# Exploring a nanobody against dihydrofolate reductase

The starting nanobody rests its three binding loops (CDRs) and part of its framework against dihydrofolate reductase, covering both chain ends and nearby helices. All structures, and all judgments of stronger or weaker binding, are computed rather than measured.

Target: MTNVTLIAAVGRNGVIGADNDMPWHLPEDFAFFKRSTMGHPMVMGRKTFDSIGRVLPGRRTIVVTRQADWSHSDVETAHSLSEALSLAGPVNEVFVCGGGQVYAEAMPWAHRLLITEVDQSPEGDVRFPEIDPTHWQETAREDRDGFSWVTYERG

Starting binder: EVQLVESGGGLVQPGGSLTLSCAASGFTVSINNSAWYRQAPGKKRELVAGINDEAVTLYMDSVKGRFTISRDNAKNSVYLQMNSLRAEDTAVYYCAANDGLEDKRYYWGQGTLVTVSS

Predicted starting complex, target first:
């Protein structure tokens, strides 16, 4: 099995999105996402892919969807998390990039969480899974203005 | 030295059953994440089933309801029960596991061949 890292920006209230939109705009965090994921496969749900709006260069994109006939010429398509992880192949690391259901399905398999803890509590219906402190330990924190980059490792 | 050794492969008719075993040595008491992969000739290796340290499982869609992954922590072993076997299940099956150390190292067995043929 490859190493699975979840990467997400999460509000203080656990919200990661509402109505297919991000509730914040953090250019510094997008740069962090880019440098963290560069050269590694990314697994994401179709709504997350649509929200990004393009295929990100330098990284394989694997889109998880229940739609049997969905395709995109520059991405790999999976119909389950297990198929997505199989398509990622035996690589050092795969990044799971959302949305909420994909995070929830992937959490039991993750060894590392790269969480941008945003100092906002927006209203929203999409939440990141609970980070259970009996299974997850904070191992790094880098504070910024209005958010922090936090690393959790499964332990 | 950490080792994973698969066993239980063989020739079986369509509709038959096999149990694969993966014995770990050199690990500490609990295997963190374990999985079975398979590779058929001319195809890429694919994830068949996984089980984590809390016994949460996942399966590739084509094996759901036919295959069951389980583990026995006392024997430091992982199993794959394969029922209702089909010709397309023919492959070399590999066990993979990690021990949850900071290095996040995954270990692989040598593989065991399953052939489903009349």
């Amino acid at each position: 099995m490859t190493n699975v890292t979840l990467i997400a920006a999460v509000g203080r209230n656990g919200v990661i999105g509402a109505d297919n939109d991000m509730p914040w705009h953090l250019p510094e965090d997008f740069a962090f996402f880019k440098r963290s994921t560069m050269g590694h496969p990314m697994v994401m749900g179709r709504k997350t892919f649509d929200s990004i709006g393009r295929v990100l260069p330098g990284r394989r994109t694997i889109v998880v969807t229940r739609q049997a006939d969905w395709s995109h010429s520059d991405v790999e398509t999976a119909h389950s998390l297990s198929e997505a992880l199989s398509l990622a192949g035996p690589v050092n690391e795969v990044f799971v990039c959302g949305g909420g259901q994909v995070y929830a399905e992937a959490m039991p398999w993750a060894h590392r969480l790269l969480i941008t803890e945003v100092d906002q509590s927006p209203e929203g219906d999409v939440r990141f899974p609970e980070i259970d402190p009996t299974h997850w330990q904070e191992t790094a924190r880098e504070d910024r203005d209005g958010f922090s980059w936090v690393t959790y490792e499964r332990g | 030295e950490v080792q994973l050794v698969e066993s239980g492969g063989g020739l079986v008719q369509p509709g038959g059953s096999l149990t694969l075993s993966c014995a770990a040595s050199g690990f500490t008491v609990s295997i963190n994440n374990s999985a079975w992969y398979r590779q058929a000739p001319g195809k890429k290796r694919e994830l068949v089933a996984g089980i984590n340290d809390e016994a949460v499982t996942l399966y590739m869609d084509s094996v759901k309801g036919r295959f069951t992954i389980s583990r026995d922590n006392a024997k430091n072993s992982v199993y794959l029960q394969m029922n209702s076997l089909r010709a397309e299940d023919t492959a070399v099956y590999y066990c993979a596991a990690n021990d949850g150390l900071e290095d996040k190292r995954y270990y692989w067995g040598q593989g065991t061949l399953v052939t489903v043929s009349s």

Numbering is sequential, without an antibody scheme. The binder's CDR2 lies over target Pro108 and Trp109, while CDR3 and the framework meet target Met1. Each candidate is built from and compared with the reference, the best design so far.

## Asn33→Val/Leu58→Tyr/Lys104→Gln/Tyr106→Trp

Binder Asn33 in CDR1 hydrogen-bonds to target Trp109 and His111. Binder Leu58 touches target Ser82 and Trp109, Lys104 pairs with target Glu153, and Tyr106 covers target Met1. Does this candidate lose predicted affinity?

Yes, a great deal. No reliable pose emerges, so the cause is unclear.

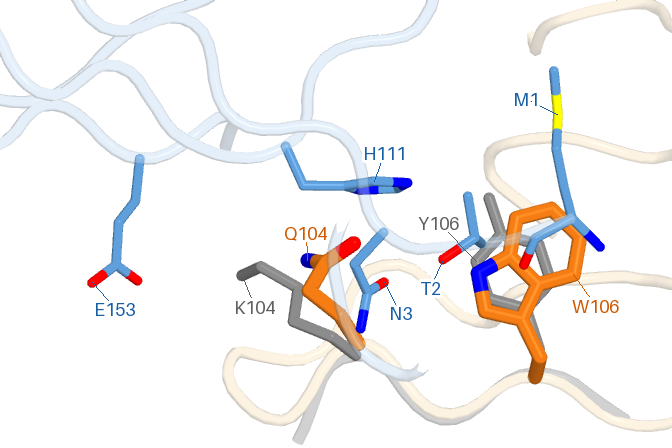
Lys104→Gln/Tyr106→Trp overlaid on the reference pose near target Met1 and Glu153, with old side chains gray, new ones orange and target residues blue. In every panel, a dashed line is a polar contact in that particular model; the text follows the consensus of the predictions, so the two can differ.

## Thr57→Val/Leu58→Val

In CDR2, Thr57 grazes target Trp109, which Leu58 leans against. Are two valines harmful or helpful to the modelled complex?

Very harmful. The binder's placement becomes uncertain; valine may fit this surface less well than leucine.

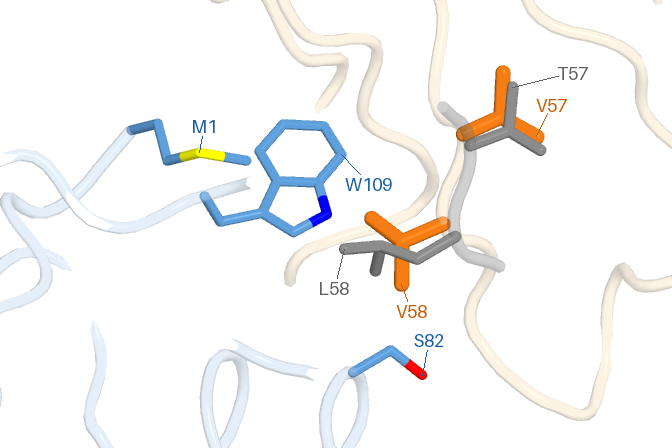
Thr57→Val/Leu58→Val near target Ser82 and Trp109.

## Gly50→Lys/Glu54→Ala

CDR2's Gly50 skims target Trp109, and Glu54 engages target His135 and Arg154. Do these mutations make a better predicted binder?

No, a much worse one, without a dependable pose. Lysine may crowd the tryptophan, while alanine cannot keep the salt bridge.

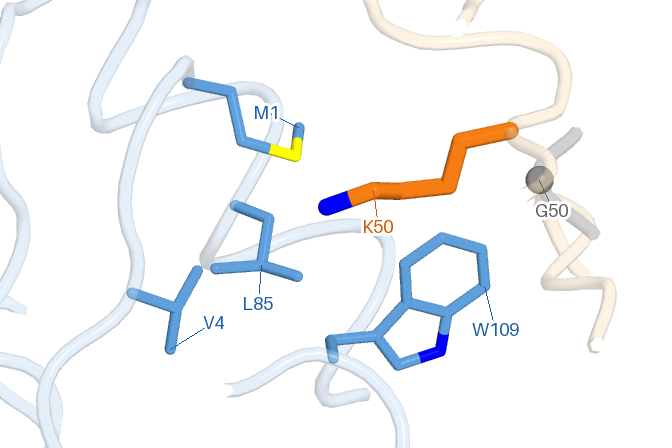
Gly50→Lys near target Leu85 and Trp109.

## Ile51→Tyr/Leu58→His

CDR2's Ile51 only brushes target Trp109, whereas Leu58 rests on it. What is your call: keep, cut or indifferent?

Cut; predicted binding falls sharply. The pose is unresolved, though polar histidine may be a poor substitute for leucine's hydrophobic packing.

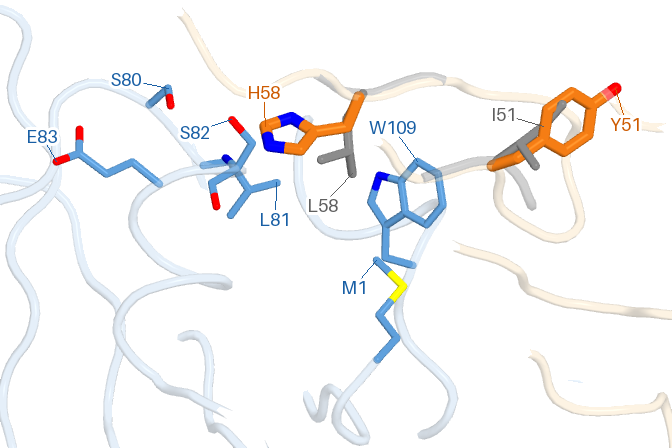
Ile51→Tyr/Leu58→His overlaid on the reference pose near target Ser82 and Trp109.

## Asp53→Trp/Glu54→Asp/Lys104→Arg/Tyr106→Leu

Both CDR2 acids pair with target Arg154. In CDR3, Lys104 pairs with target Glu153 and Tyr106 touches target Met1. Would you expect these mutations to improve or spoil binding?

They are predicted to improve it, making this the reference. Trp53 lies against target Pro108, Trp109 and Arg154, while Asp54 loses steady contact. Arg104 meets target Arg112 despite their like charges, Leu106 touches target Met1 and Thr2, and framework Tyr37 hydrogen-bonds to that threonine. Added packing may outweigh the lost salt bridges, but no single mutation can claim the gain.

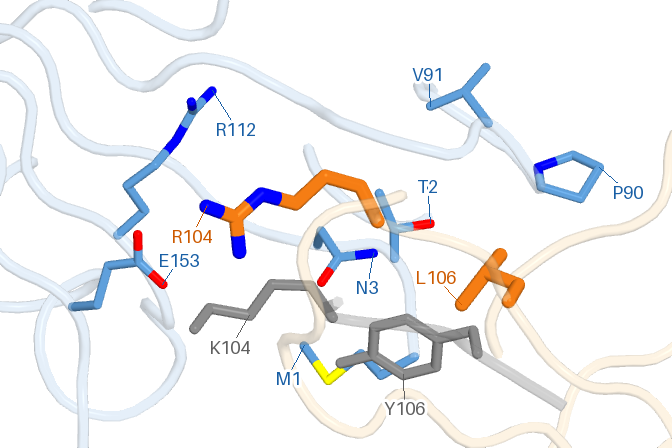
Lys104→Arg/Tyr106→Leu near target Met1, Thr2 and Arg112, with the old binder overlaid on the new pose.

## Asn32→Trp/Gly50→Leu/Asn98→Gln/Arg104→Asn

Binder Asn32 and Gly50 lightly touch target Arg154 and Trp109, respectively. In CDR3, Asn98 hydrogen-bonds to target Met1 and His111, and Arg104's backbone to target Asn3. Is predicted affinity lost?

Yes, heavily. Larger side chains may crowd the interface, but there is no trustworthy pose to check.

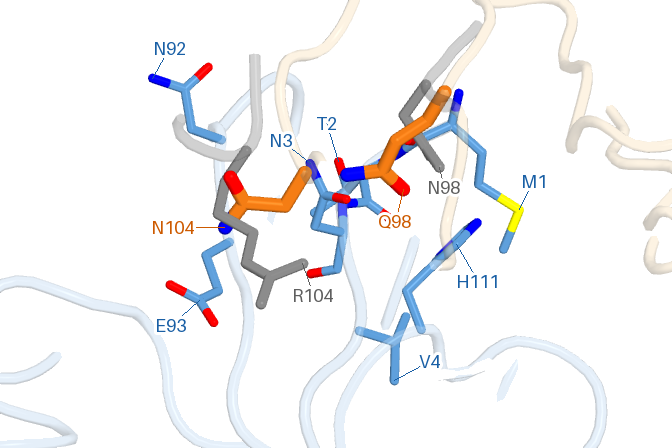
Asn98→Gln/Arg104→Asn overlaid on the reference pose near target Asn3 and His111.

## Trp53→Asp/Leu106→Ile

Binder Trp53 covers target Pro108, Trp109 and Arg154; Leu106 meets target Met1 and Thr2. Does this pair harm or help the complex?

It helps in the prediction and becomes the reference. Asp53 restores its salt bridge to target Arg154, and Ile106 additionally reaches target Asn92. Either could explain the gain.

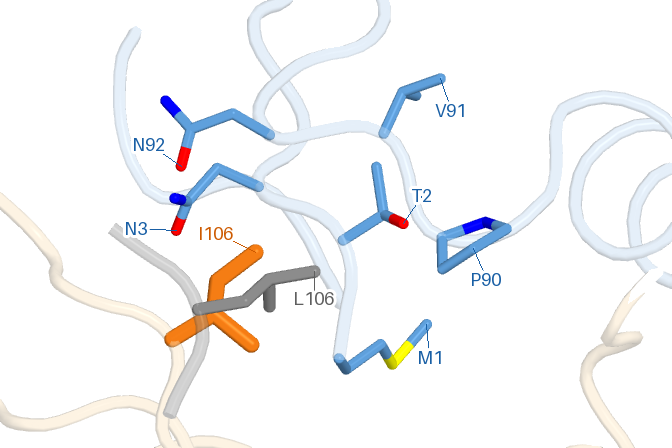
Leu106→Ile near target Met1, Thr2 and Asn92.

## Asn33→Ile/Ile106→Val

Binder Asn33 touches target Met1 and hydrogen-bonds to target Trp109's backbone. Ile106 spans target Met1, Thr2 and Asn92. Is this candidate a better binder?

No, it is predicted to be about the same, so the reference stays. Ile33 nestles against target Met1, Trp109 and His111, while Val106 retains only the methionine. A gain and a loss may cancel.

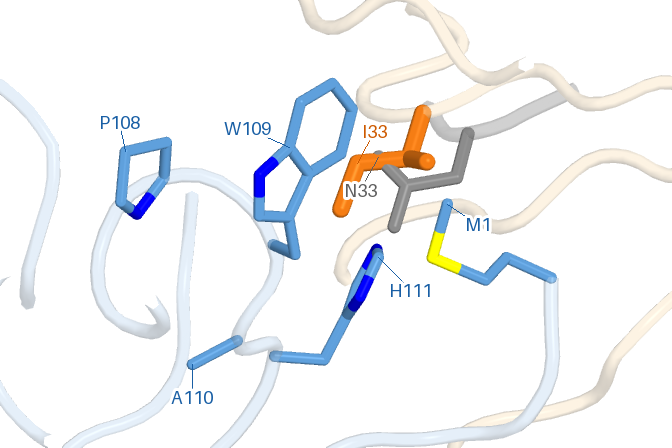
Asn33→Ile near target Met1, Trp109 and His111.

## Tyr59→Arg/Ile106→Val

CDR2's Tyr59 hydrogen-bonds through its backbone to target Ser82, and Ile106 spans target Met1, Thr2 and Asn92. Keep, cut or indifferent?

Cut; modelled binding worsens. Arg59 scarcely reaches the serine, and Val106 again holds only the methionine. Both losses plausibly contribute.

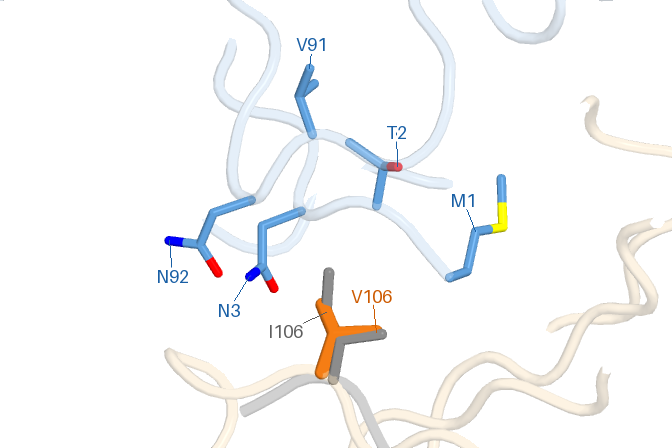
Ile106→Val near target Met1, Thr2 and Asn92.

## Asn33→Leu/Asn52→Ser/Val56→Tyr/Ala96→Phe

Binder Asn33 and Asn52 hydrogen-bond to the target backbone at Trp109 and Pro108, respectively. Val56 grazes both, and Ala96 grazes target Met1. Will these mutations improve or spoil binding?

They are predicted to spoil it badly, leaving the pose in doubt. There may be too little room for the added rings.

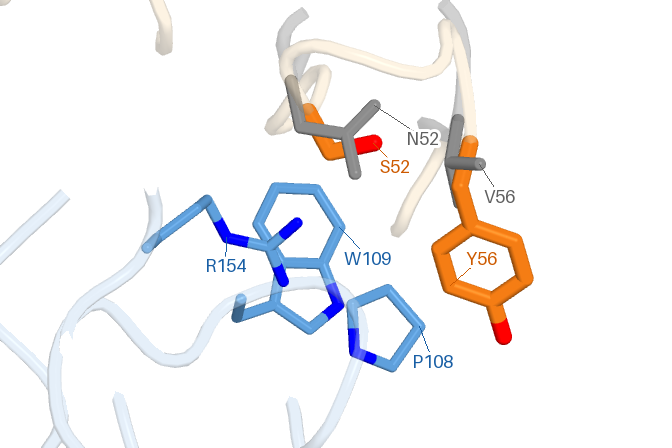
Asn52→Ser/Val56→Tyr near target Pro108 and Trp109.

## Ile31→Ser/Asp54→Gly/Val56→Lys/Asn98→Leu

Binder Ile31 makes no lasting contact, and Val56 skims target Pro108 and Trp109. Asp54 now engages target His135 and Arg154, while Asn98 hydrogen-bonds to target Met1 and Asn3. Does predicted affinity drop?

Yes, steeply. Ser31 and Gly54 lack steady contacts, Lys56 lies on target Pro108 and Trp109, and Leu98 touches target Asn3. This packing apparently cannot replace the lost polar bonds.

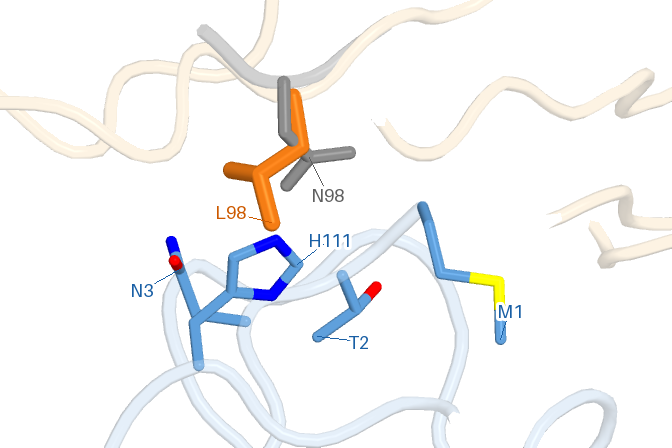
Asn98→Leu near target Met1, Asn3 and His111.

## Asn98→Val/Arg104→Thr

Both CDR3 residues hydrogen-bond to target Asn3, and Arg104 also leans on target His111. Are the replacements harmful or helpful?

Very harmful, by prediction. No convincing pose results, but valine's inability to make side-chain hydrogen bonds may matter.

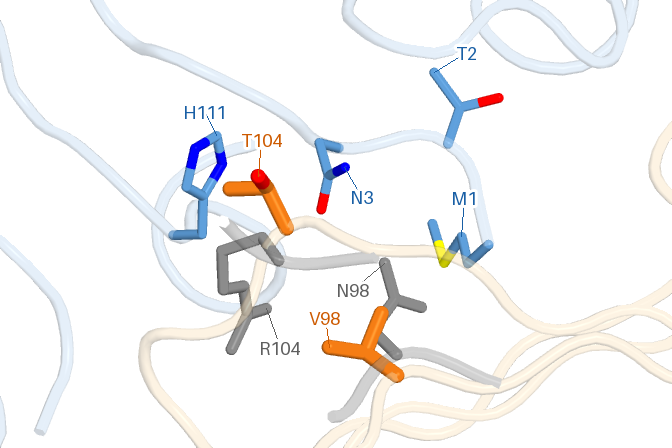
Asn98→Val/Arg104→Thr overlaid on the reference pose near target Asn3 and His111.

## Asn33→Ile/Gly100→Pro

Binder Asn33 contacts target Met1 and Trp109, while CDR3's Gly100 has no steady partner. Does this pair make a better binder?

Yes, in the prediction, and it becomes the reference. Ile33 fits against target Met1, Trp109, His111 and Arg154, and binder Asn98 regains its hydrogen bond to that histidine. Pro100 merely brushes target Glu153 and Arg154 but may stiffen the loop. Neither mutation is tested alone.

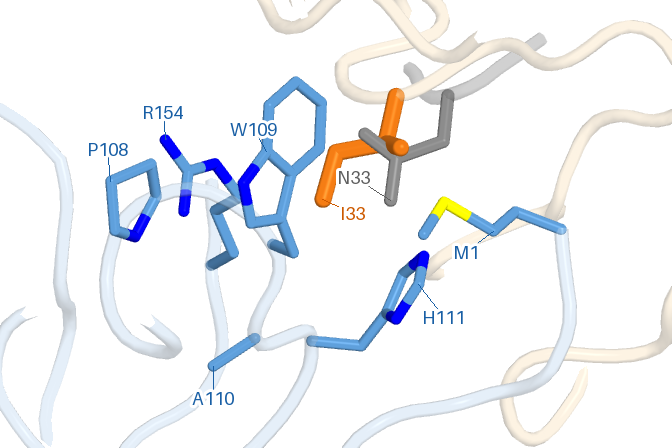
Asn33→Ile near target Met1, Trp109, His111 and Arg154.

## Asn52→Ser/Leu58→Ile

Both CDR2 residues touch target Trp109, and Asn52 hydrogen-bonds to target Pro108's backbone. Would you keep these mutations, cut them or shrug?

Cut them; computed binding is far weaker. Both still touch the tryptophan, and Ile58 adds target Leu81, but Ser52 loses the hydrogen bond. Serine may be too short, or isoleucine's branching unsuitable.

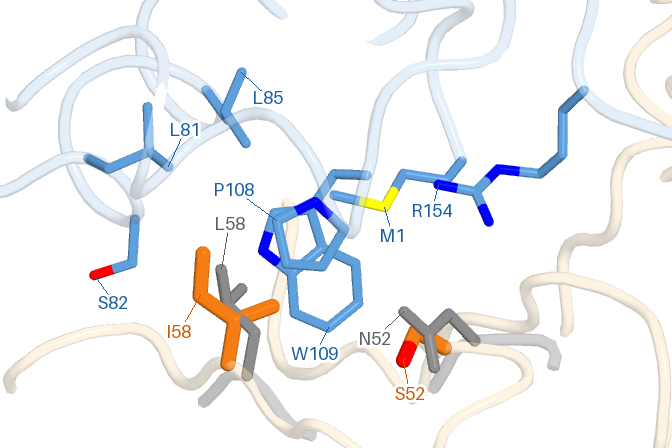
Asn52→Ser/Leu58→Ile near target Leu81, Pro108 and Trp109.

## Asn32→Ser/Asp53→Thr/Asp54→Thr/Val56→Leu

Binder Asn32 and Asp53 hold target Arg154, Asp54 bonds to target His135, and Val56 grazes target Pro108 and Trp109. Should binding improve or suffer?

It is predicted to suffer greatly. Leu56 gains packing, but the other three positions largely let go. Removing the acids probably costs attraction to the arginine.

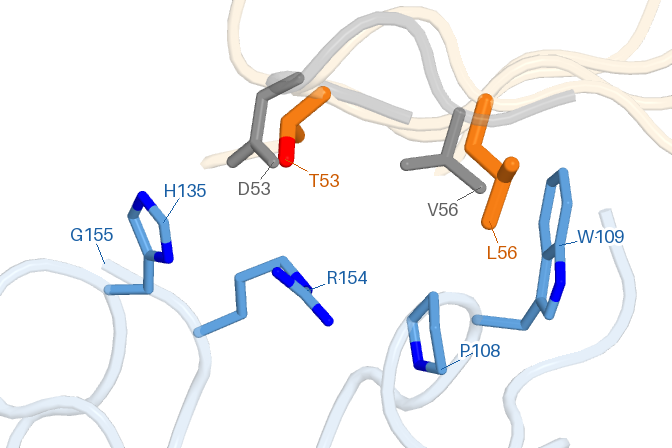
Asp53→Thr/Val56→Leu near target Pro108, Trp109 and Arg154.

## Ile51→Arg/Leu58→Trp/Ala97→Leu/Ile106→Thr

Binder Ile51 and Ala97 skim target Trp109 and Met1, respectively. Leu58 rests on target Ser82 and Trp109, and Ile106 on target Thr2 and Asn92. Does this candidate lose predicted affinity?

Yes, by a wide margin. With no settled pose, crowding by the larger residues is only a guess.

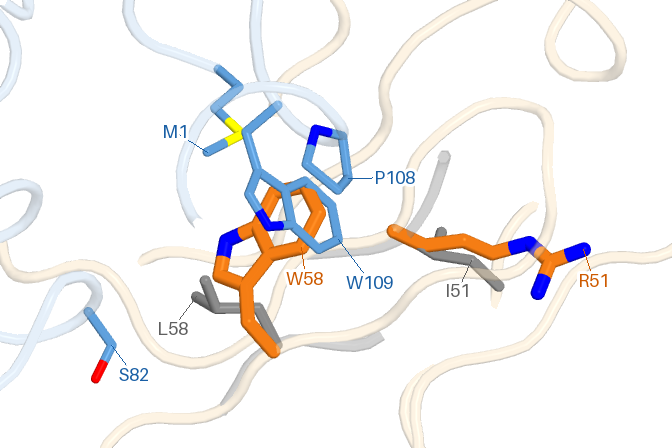
Ile51→Arg/Leu58→Trp overlaid on the reference pose near target Ser82 and Trp109.

## Asn33→Ile/Glu54→Asp/Gly100→Pro/Lys104→Arg/Tyr106→Ile

The best design overall carries these mutations. It is predicted to bind far better than the start, through a confidently modelled interface.

Final binder: EVQLVESGGGLVQPGGSLTLSCAASGFTVSINISAWYRQAPGKKRELVAGINDDAVTLYMDSVKGRFTISRDNAKNSVYLQMNSLRAEDTAVYYCAANDPLEDRRIYWGQGTLVTVSS

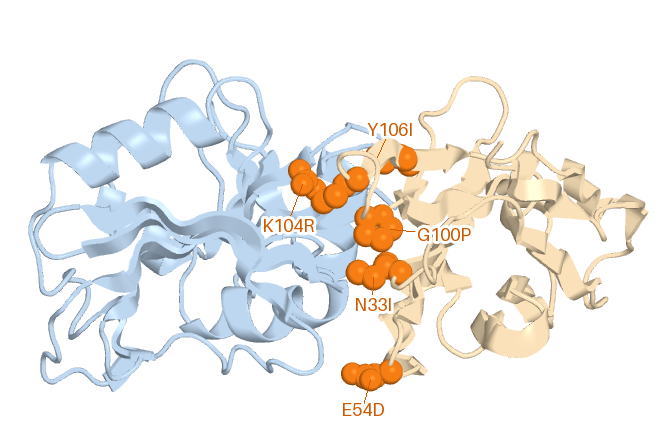
The final complex, with the target pale blue, the binder pale orange and side chains differing from the start as orange spheres.

The predictions favor aliphatic packing flanked by polar anchors. On the binder, that means Ile33 against target Met1 and Trp109, Leu58 against target Ser82 and Trp109, and Ile106 against target Thr2 and Asn92. The anchors are Asn52 to target Pro108's backbone, Asn32 and Asp53 to target Arg154, Asp54 to target His135, and Tyr37 and Asn98 to the target's N-terminal residues. Binder Arg104 supplies a long, positive side chain that reaches target Glu93.

The predictions disfavor replacing binder Leu58, enlarging Gly50 or Ile51, removing the acid at position 54, and giving up Asn52 or Asn98. Because the mutations always come in groups, these cautions are inferred from combinations.